# Tracing changes at an antibody interface with a DeoR-type helix-turn-helix protein

Target, an HTH DeoR-type domain-containing protein from Eubacteriales: MQGTAERRAEIMKKLCRRRKDTIGNLAHELGVSERTVRRDLEALSLSEPIYTQSGRYGGGVYVDEGYSLSRMYMTEEELNVLHKLADFADKQDPCTLSEEEKKQLRAMIAVYTKPKINRKGV

Starting antibody Fv: VH: QVQLQQSGAELVRPGTSVKVSCKASGYDFTKHLMEWIKQRPGQGLEWIGVINPLKGYTNYNEKFRVKATLTADKSSSTAYMQLSSLTSDDSAVYFCARIYDDYWGQGTLVTVSA VL: DIVMTQAAPSVPVTPGESVSISCRSSKSLLESDGYNQLFWFLQRPGQSPQVLIYRASNRASGVPDRFSGSGSGTAFTLRISRVEAEDVGVYYCMQNYEVDDTFGSGTRLEIK

The site includes target strand residues Tyr51, Gln53 and Tyr62 and the glycine-rich loop from Ser54 to Gly59, which carries Arg56 and Tyr57. The heavy chain also reaches target Asp64 and Glu65, while the light chain meets the target loop and helix spanning Arg19 to Glu29. Numbering runs sequentially along each chain and follows no antibody scheme. All structures and binding effects here are computed, and none is measured.

## Step 1

Light-chain serine 32 and aspartate 33 both change to asparagine. In CDR-L1, Ser32 hydrogen-bonds to target Asn25, His28 and Glu29, while Asp33 bonds to target Asn25 and rests against His28.

The modeled pair appears to enhance binding, and the variant becomes the current lead. Light-chain Asn32 keeps serine's contacts, Asn33 gives up a bond to the target Asn25 backbone, and light-chain Glu31 shifts its hydrogen bond from target Asn25 to Thr22. Removing negative charge near target Asp21 and Glu29 may explain the gain.

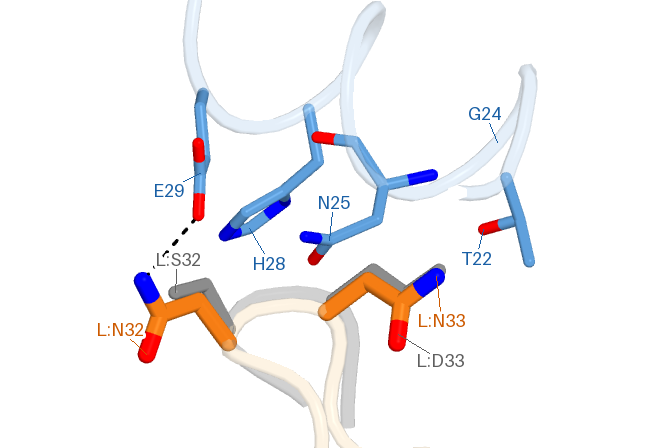
Light-chain serine 32 and aspartate 33 to asparagine, with old side chains in gray, new ones in orange, and target residues including Asn25, His28 and Glu29 in blue. Dashes in these pictures mark polar contacts in a single prediction; the text counts only contacts that most of the models share.

## Step 2

The heavy chain takes glycine 56 to proline, tyrosine 57 to arginine, tyrosine 100 to aspartate and aspartate 101 to glycine. Gly56 has no lasting contact, and its neighbor Tyr57 lies against target Pro49, Tyr51 and Asp64. In CDR-H3, Tyr100 and Asp101 hydrogen-bond to the backbone of the target's glycine-rich loop.

The model indicates a far weaker interface, so the current lead stands. No reliable bound arrangement emerges, leaving the cause uncertain, though proline and glycine could reshape the binding loops.

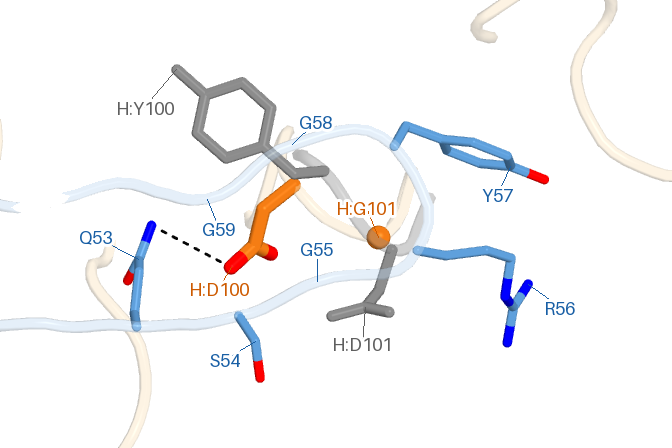
Heavy-chain tyrosine 100 to aspartate and aspartate 101 to glycine, beside target Gln53 through Gly59.

## Step 3

Heavy-chain histidine 32 changes to glutamine and tyrosine 100 to leucine. His32 only grazes target Ser54. Tyr100 contacts target Gln53 and Gly58 and pairs its backbone with those of target Arg56 and Tyr57.

When these changes enter the current lead, predicted binding holds about steady, and they are not kept. Heavy-chain Gln32 stays peripheral, while Leu100 preserves tyrosine's contacts and adds target Gly59. Because the hydrogen bonds come from the backbone, the aromatic ring seems dispensable here.

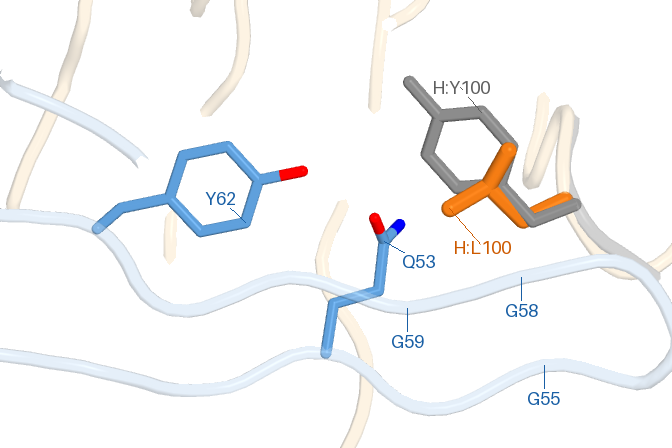
Heavy-chain tyrosine 100 to leucine, near target Gln53, Gly58 and Gly59.

## Step 4

Heavy-chain lysine 55 to arginine accompanies light-chain phenylalanine 39 to tyrosine, tyrosine 54 to phenylalanine and tyrosine 97 to asparagine. Light-chain Phe39 and Tyr54 press against target Tyr57. Heavy-chain Lys55 skims target Ser45, and light-chain Tyr97 skims target Lys20.

The computed verdict is an impaired binder, which is set aside. Light-chain Tyr39 and Phe54 still contact target Tyr57, with Tyr39 adding a bond to its backbone, while light-chain Asn97 loses touch. These contacts do not explain the decline.

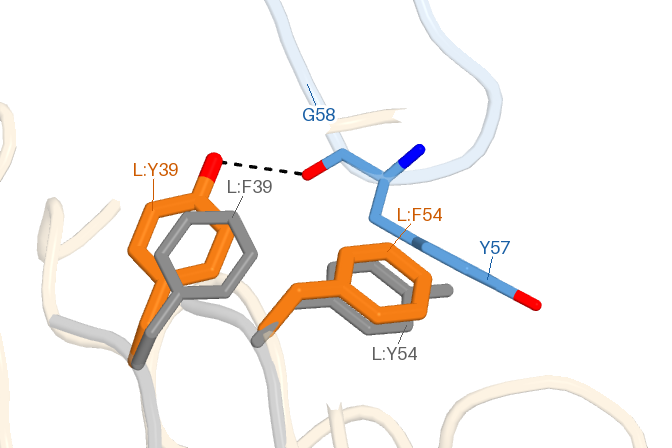
Light-chain phenylalanine 39 to tyrosine and tyrosine 54 to phenylalanine, with target Tyr57 and Gly58.

## Step 5

Heavy-chain leucine 33 changes to arginine and glycine 56 to threonine. Leu33, in CDR-H1, sits against target Tyr51, Gln53 and Tyr62, whereas Gly56 has no regular partner.

Predicted affinity is roughly retained, and the current lead stays. Heavy-chain Arg33 leaves target Tyr51 but bonds through its backbone to target Gln53, and heavy-chain Thr56 remains unengaged. CDR-H2 loses hydrogen bonds to target Tyr51, Asp64 and Glu65, so gains and losses may cancel.

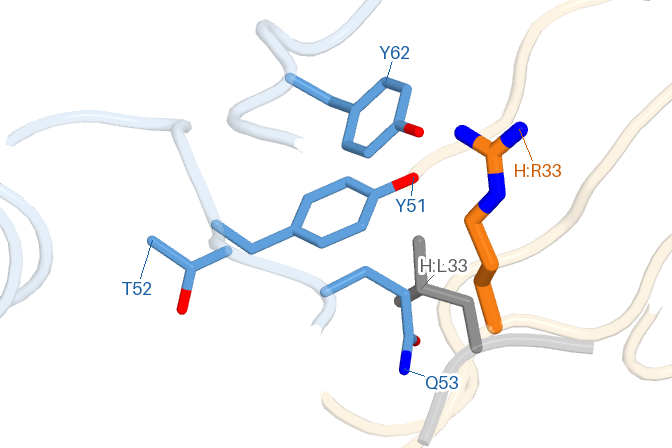
Heavy-chain leucine 33 to arginine, with target Tyr51, Gln53 and Tyr62.

## Step 6

Heavy-chain glycine 56 to glutamate, tyrosine 57 to glycine and tyrosine 100 to glutamate join light-chain asparagine 32 to aspartate. Heavy-chain Gly56 is free of the target, but the tyrosines contact the target Tyr51 region and glycine-rich loop, respectively. Light-chain Asn32 bonds to target Glu29.

This combination appears in the model to impair binding severely and is discarded. The complex cannot be placed with confidence. Lost packing and new acids near target Glu29 and Asp64 are possible causes.

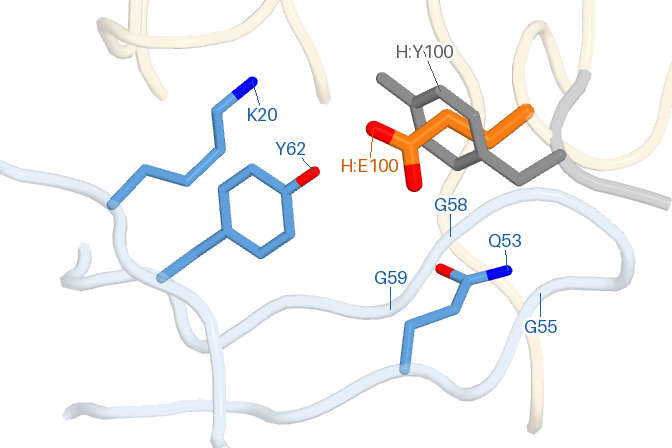
Heavy-chain tyrosine 100 to glutamate, near target Lys20, Gln53 and Gly58.

## Step 7

Heavy-chain leucine 33 changes to serine, and light-chain glutamate 31 to glutamine. The leucine touches target Tyr51, Gln53 and Tyr62. The glutamate bonds to target Thr22 and lies close to the similarly charged target Asp21.

The model predicts a stronger interface, making this the current lead. Light-chain Gln31 hydrogen-bonds to target Asp21 as well as Thr22. Heavy-chain Ser33 touches only target Gln53, and heavy-chain Lys55 gains a bond to the target Ser45 backbone. Relief of charge repulsion is a plausible reason, although the serine may contribute.

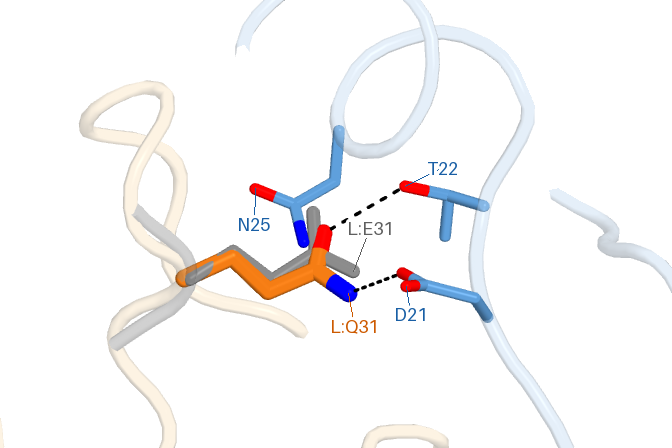
Light-chain glutamate 31 to glutamine, with target Asp21, Thr22 and Asn25.

## Step 8

Heavy-chain threonine 58 changes to isoleucine and aspartate 101 to glutamate. The threonine's backbone bonds to target Asp64 and Glu65, and the aspartate forms a salt bridge with target Arg56.

With both introduced, computed binding is essentially level, and neither is adopted. The backbone bonds and salt bridge persist, suggesting that either acid can serve target Arg56.

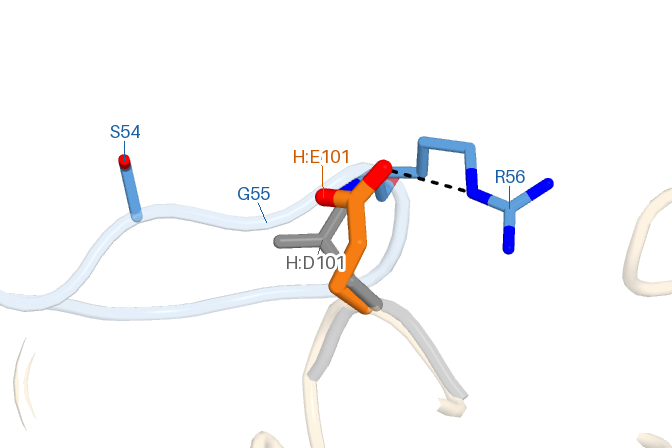
Heavy-chain aspartate 101 to glutamate, beside target Ser54, Gly55 and Arg56.

## Step 9

Heavy-chain aspartate 102 changes to glutamate, and light-chain framework tyrosine 54 to arginine. Both original residues lie against target Tyr57.

The predicted verdict is a greatly impaired binder, and the current lead remains. Light-chain Arg54 still touches target Tyr57 but brings positive charge close to target Arg56. Heavy-chain Glu102 disengages, and heavy-chain Tyr100 loses its backbone pairing. Repulsion, the longer acid or both may unsettle the hold on the target loop.

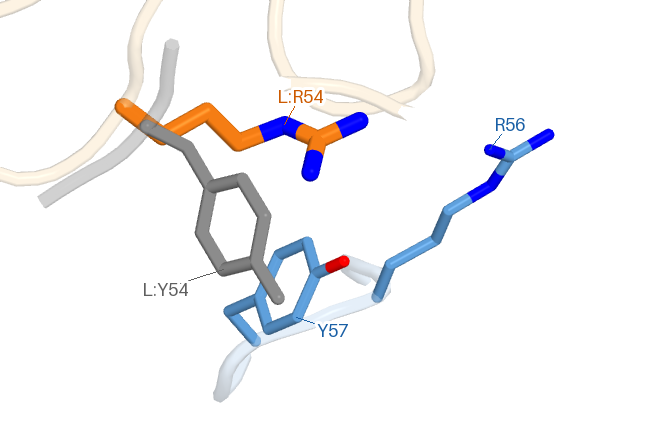
Light-chain tyrosine 54 to arginine, with target Arg56 and Tyr57.

## Step 10

Heavy-chain asparagine 52 changes to aspartate, and light-chain asparagine 32 returns to serine. The former rests on target Tyr51, and the latter bonds to target Asn25, His28 and Glu29.

Expected affinity stays near that of the current lead, which is kept. The contacts are unchanged. Tolerance of serine hints that light-chain Asn33 matters more to the gain in step 1, though neither step isolates it.

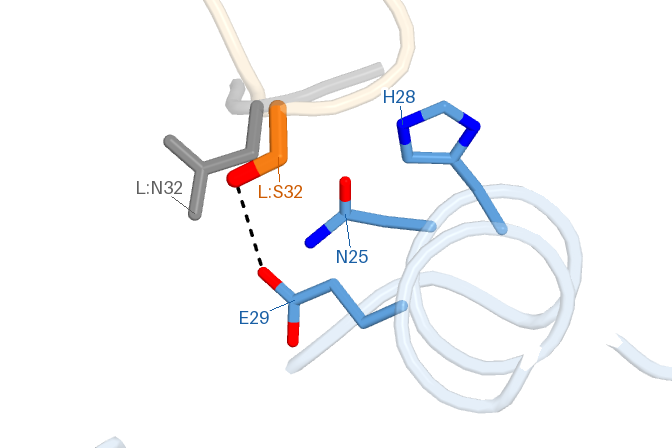
Light-chain asparagine 32 to serine, with target Asn25, His28 and Glu29.

## Step 11

Heavy-chain serine 33 to proline and aspartate 101 to asparagine accompany light-chain tyrosine 54 to tryptophan and serine 61 to leucine. The original heavy-chain residues engage target Gln53 and Arg56, respectively, and both light-chain residues contact target Tyr57.

As modeled, the set appears to impair binding sharply and is dropped. No dependable complex is available to inspect. Neutralizing heavy-chain Asp101 removes the charge behind its salt bridge, but proline or leucine could also be responsible.

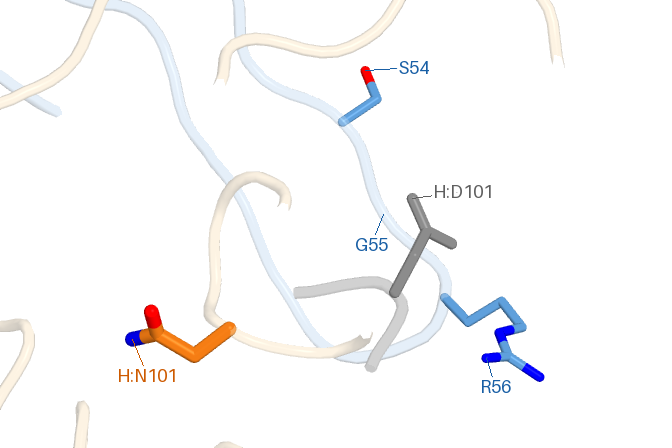
Heavy-chain aspartate 101 to asparagine, overlaid on the earlier design's pose beside target Ser54, Gly55 and Arg56.

## Step 12

Light-chain tyrosine 54 changes to tryptophan and serine 61 to threonine. The tyrosine flanks target Tyr57, to which the serine's backbone hydrogen-bonds.

The model finds the interface about as strong as before, and the current lead stands. Light-chain Trp54 extends to target Gly58, and light-chain Thr61 adds a bond to target Tyr57, without evident benefit. Tryptophan alone is therefore unlikely to explain step 11.

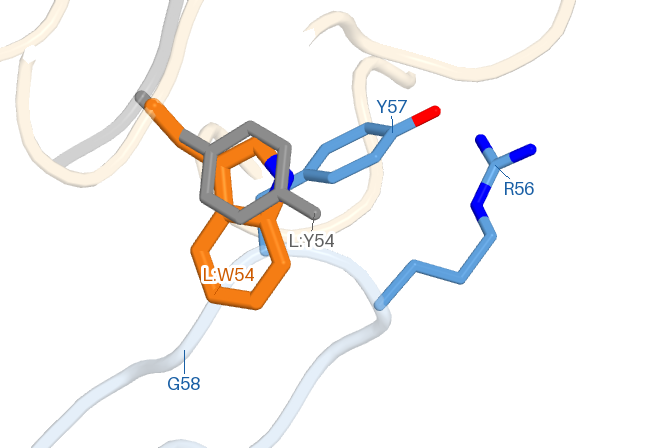
Light-chain tyrosine 54 to tryptophan, with target Arg56, Tyr57 and Gly58.

## Step 13

Heavy-chain asparagine 59 and light-chain alanine 60 both change to methionine. The asparagine, in CDR-H2, bonds to target Tyr51 and the target Val63 backbone. The alanine, in CDR-L2, abuts target Tyr57.

When the methionines are introduced, predicted binding declines steeply, and they are rejected. Heavy-chain Met59 keeps only glancing contacts, and heavy-chain Tyr60 releases target Glu65. Light-chain Met60 still meets target Tyr57. Lost hydrogen bonding, crowding of that ring or both may be at work.

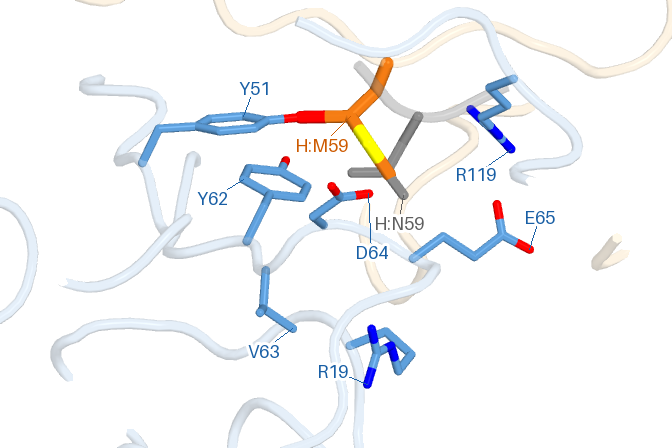
Heavy-chain asparagine 59 to methionine, near target Tyr51, Val63 and Glu65.

## Step 14

Light-chain glutamine 31 changes to methionine and aspartate 101 to asparagine. The glutamine bonds to target Asp21 and Thr22, while this CDR-L3 aspartate merely brushes target Lys20.

Computed affinity is about the same, so the current lead continues. Light-chain Met31 lies against target Thr22 and Asn25 without hydrogen bonds, and light-chain Asn101 stays marginal. Avoiding negative charge beside target Asp21 may matter more than bonding to it.

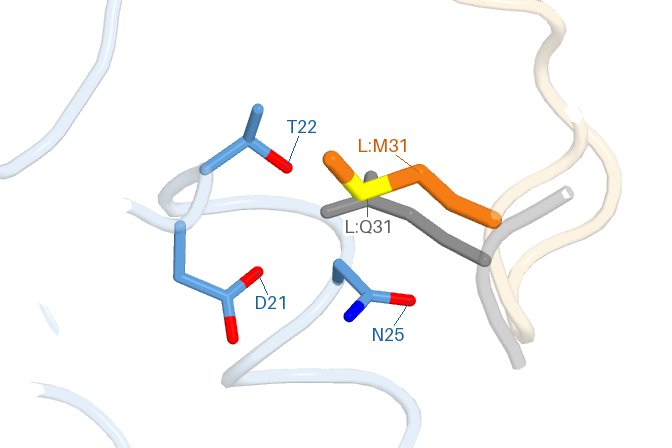
Light-chain glutamine 31 to methionine, with target Asp21, Thr22 and Asn25.

## Step 15

Heavy-chain asparagine 52 to isoleucine and tyrosine 57 to histidine join light-chain tyrosine 97 to serine and aspartate 101 to leucine. Both original heavy-chain residues contact target Tyr51, with the tyrosine also reaching target Pro49, Ile50 and Asp64. The light-chain pair only skims target Lys20.

The modeled combination appears to enhance binding and becomes the current lead. Heavy-chain Ile52 and His57 rest on target Tyr51, and His57 also touches and hydrogen-bonds to target Tyr62. Heavy-chain Ser33 and Tyr100 gain bonds to target Gln53 and Lys20, respectively, while heavy-chain Thr58 loses its backbone bonds. The light-chain replacements remain peripheral. A better fit against the target tyrosines is plausible, but no single change can be credited.

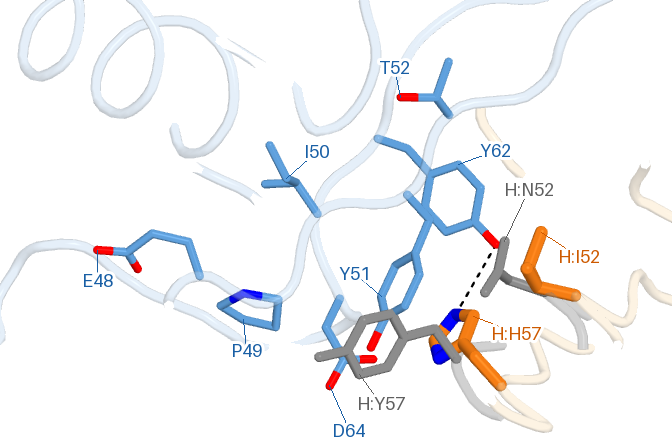
Heavy-chain tyrosine 57 to histidine and asparagine 52 to isoleucine, near target Pro49, Tyr51, Tyr62 and Asp64.

## Step 16

Heavy-chain serine 33 to alanine, tyrosine 100 to leucine and tyrosine 103 to threonine accompany light-chain alanine 60 to aspartate. On the heavy chain, Ser33 bonds to target Gln53, Tyr100 engages target Lys20 and the glycine-rich loop, and Tyr103 grazes target Arg56. Light-chain Ala60 touches target Tyr57.

The model predicts a much weaker interface, and the changes are not kept. Heavy-chain Leu100 retains only its backbone bond to target Arg56, Ala33 bonds to target Gln53 through its backbone, and Thr103 disengages. Light-chain Asp60 and heavy-chain Asp102 form salt bridges with target Arg56, while heavy-chain Asp101 loses its own. Since leucine is tolerated in step 3, the loss may reflect a combined rearrangement around the loop.

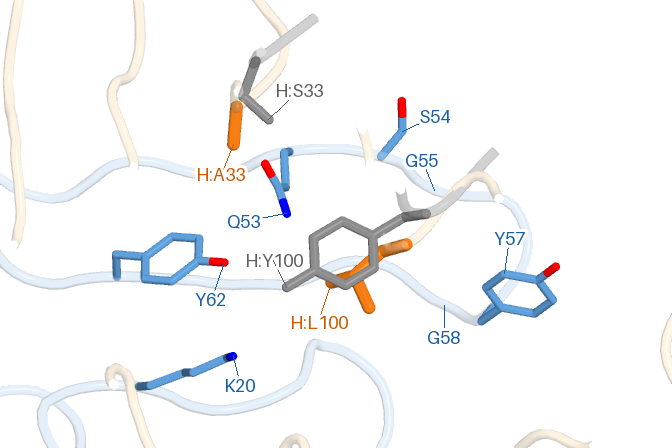
Heavy-chain tyrosine 100 to leucine and serine 33 to alanine, near target Lys20, Gln53, Tyr57 and Gly58.

## The final design and what the target wants

The best design comes from step 15 and also carries the changes from steps 1 and 7. It is predicted to bind far better than the start, with a confidently modeled interface.

Final sequences: VH: QVQLQQSGAELVRPGTSVKVSCKASGYDFTKHSMEWIKQRPGQGLEWIGVIIPLKGHTNYNEKFRVKATLTADKSSSTAYMQLSSLTSDDSAVYFCARIYDDYWGQGTLVTVSA VL: DIVMTQAAPSVPVTPGESVSISCRSSKSLLQNNGYNQLFWFLQRPGQSPQVLIYRASNRASGVPDRFSGSGSGTAFTLRISRVEAEDVGVYYCMQNSEVDLTFGSGTRLEIK

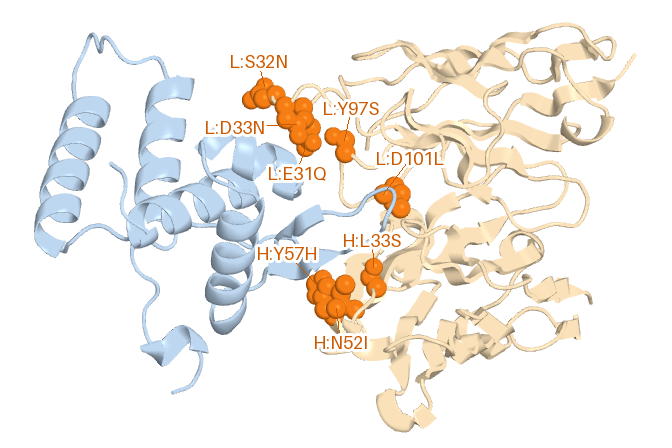
The whole final complex, with the target in pale blue, the binder in pale orange and side chains that differ from the start as orange spheres.

The predictions favor a firm hold on the target's glycine-rich loop. Heavy-chain position 100 supplies backbone pairing and suits tyrosine, with leucine tolerated in one setting, while heavy-chain position 101 suits an acid facing target Arg56. Around target Tyr57, the favored light chain has Phe39, tyrosine or tryptophan at 54, alanine at 60 and serine or threonine at 61.

On the target strands, the predictions favor heavy-chain Ser33, Ile52 and His57 together, with Asn59 retained. Near target Asp21 and Glu29, they favor neutral side chains at light-chain positions 31 to 33.

The changes to avoid, each seen only in combinations with large predicted losses, include acids at heavy-chain 100, loss of the acid at heavy-chain 101 and methionine at heavy-chain 59. The same holds for arginine at light-chain 54 and a bulky or acidic residue at light-chain 60.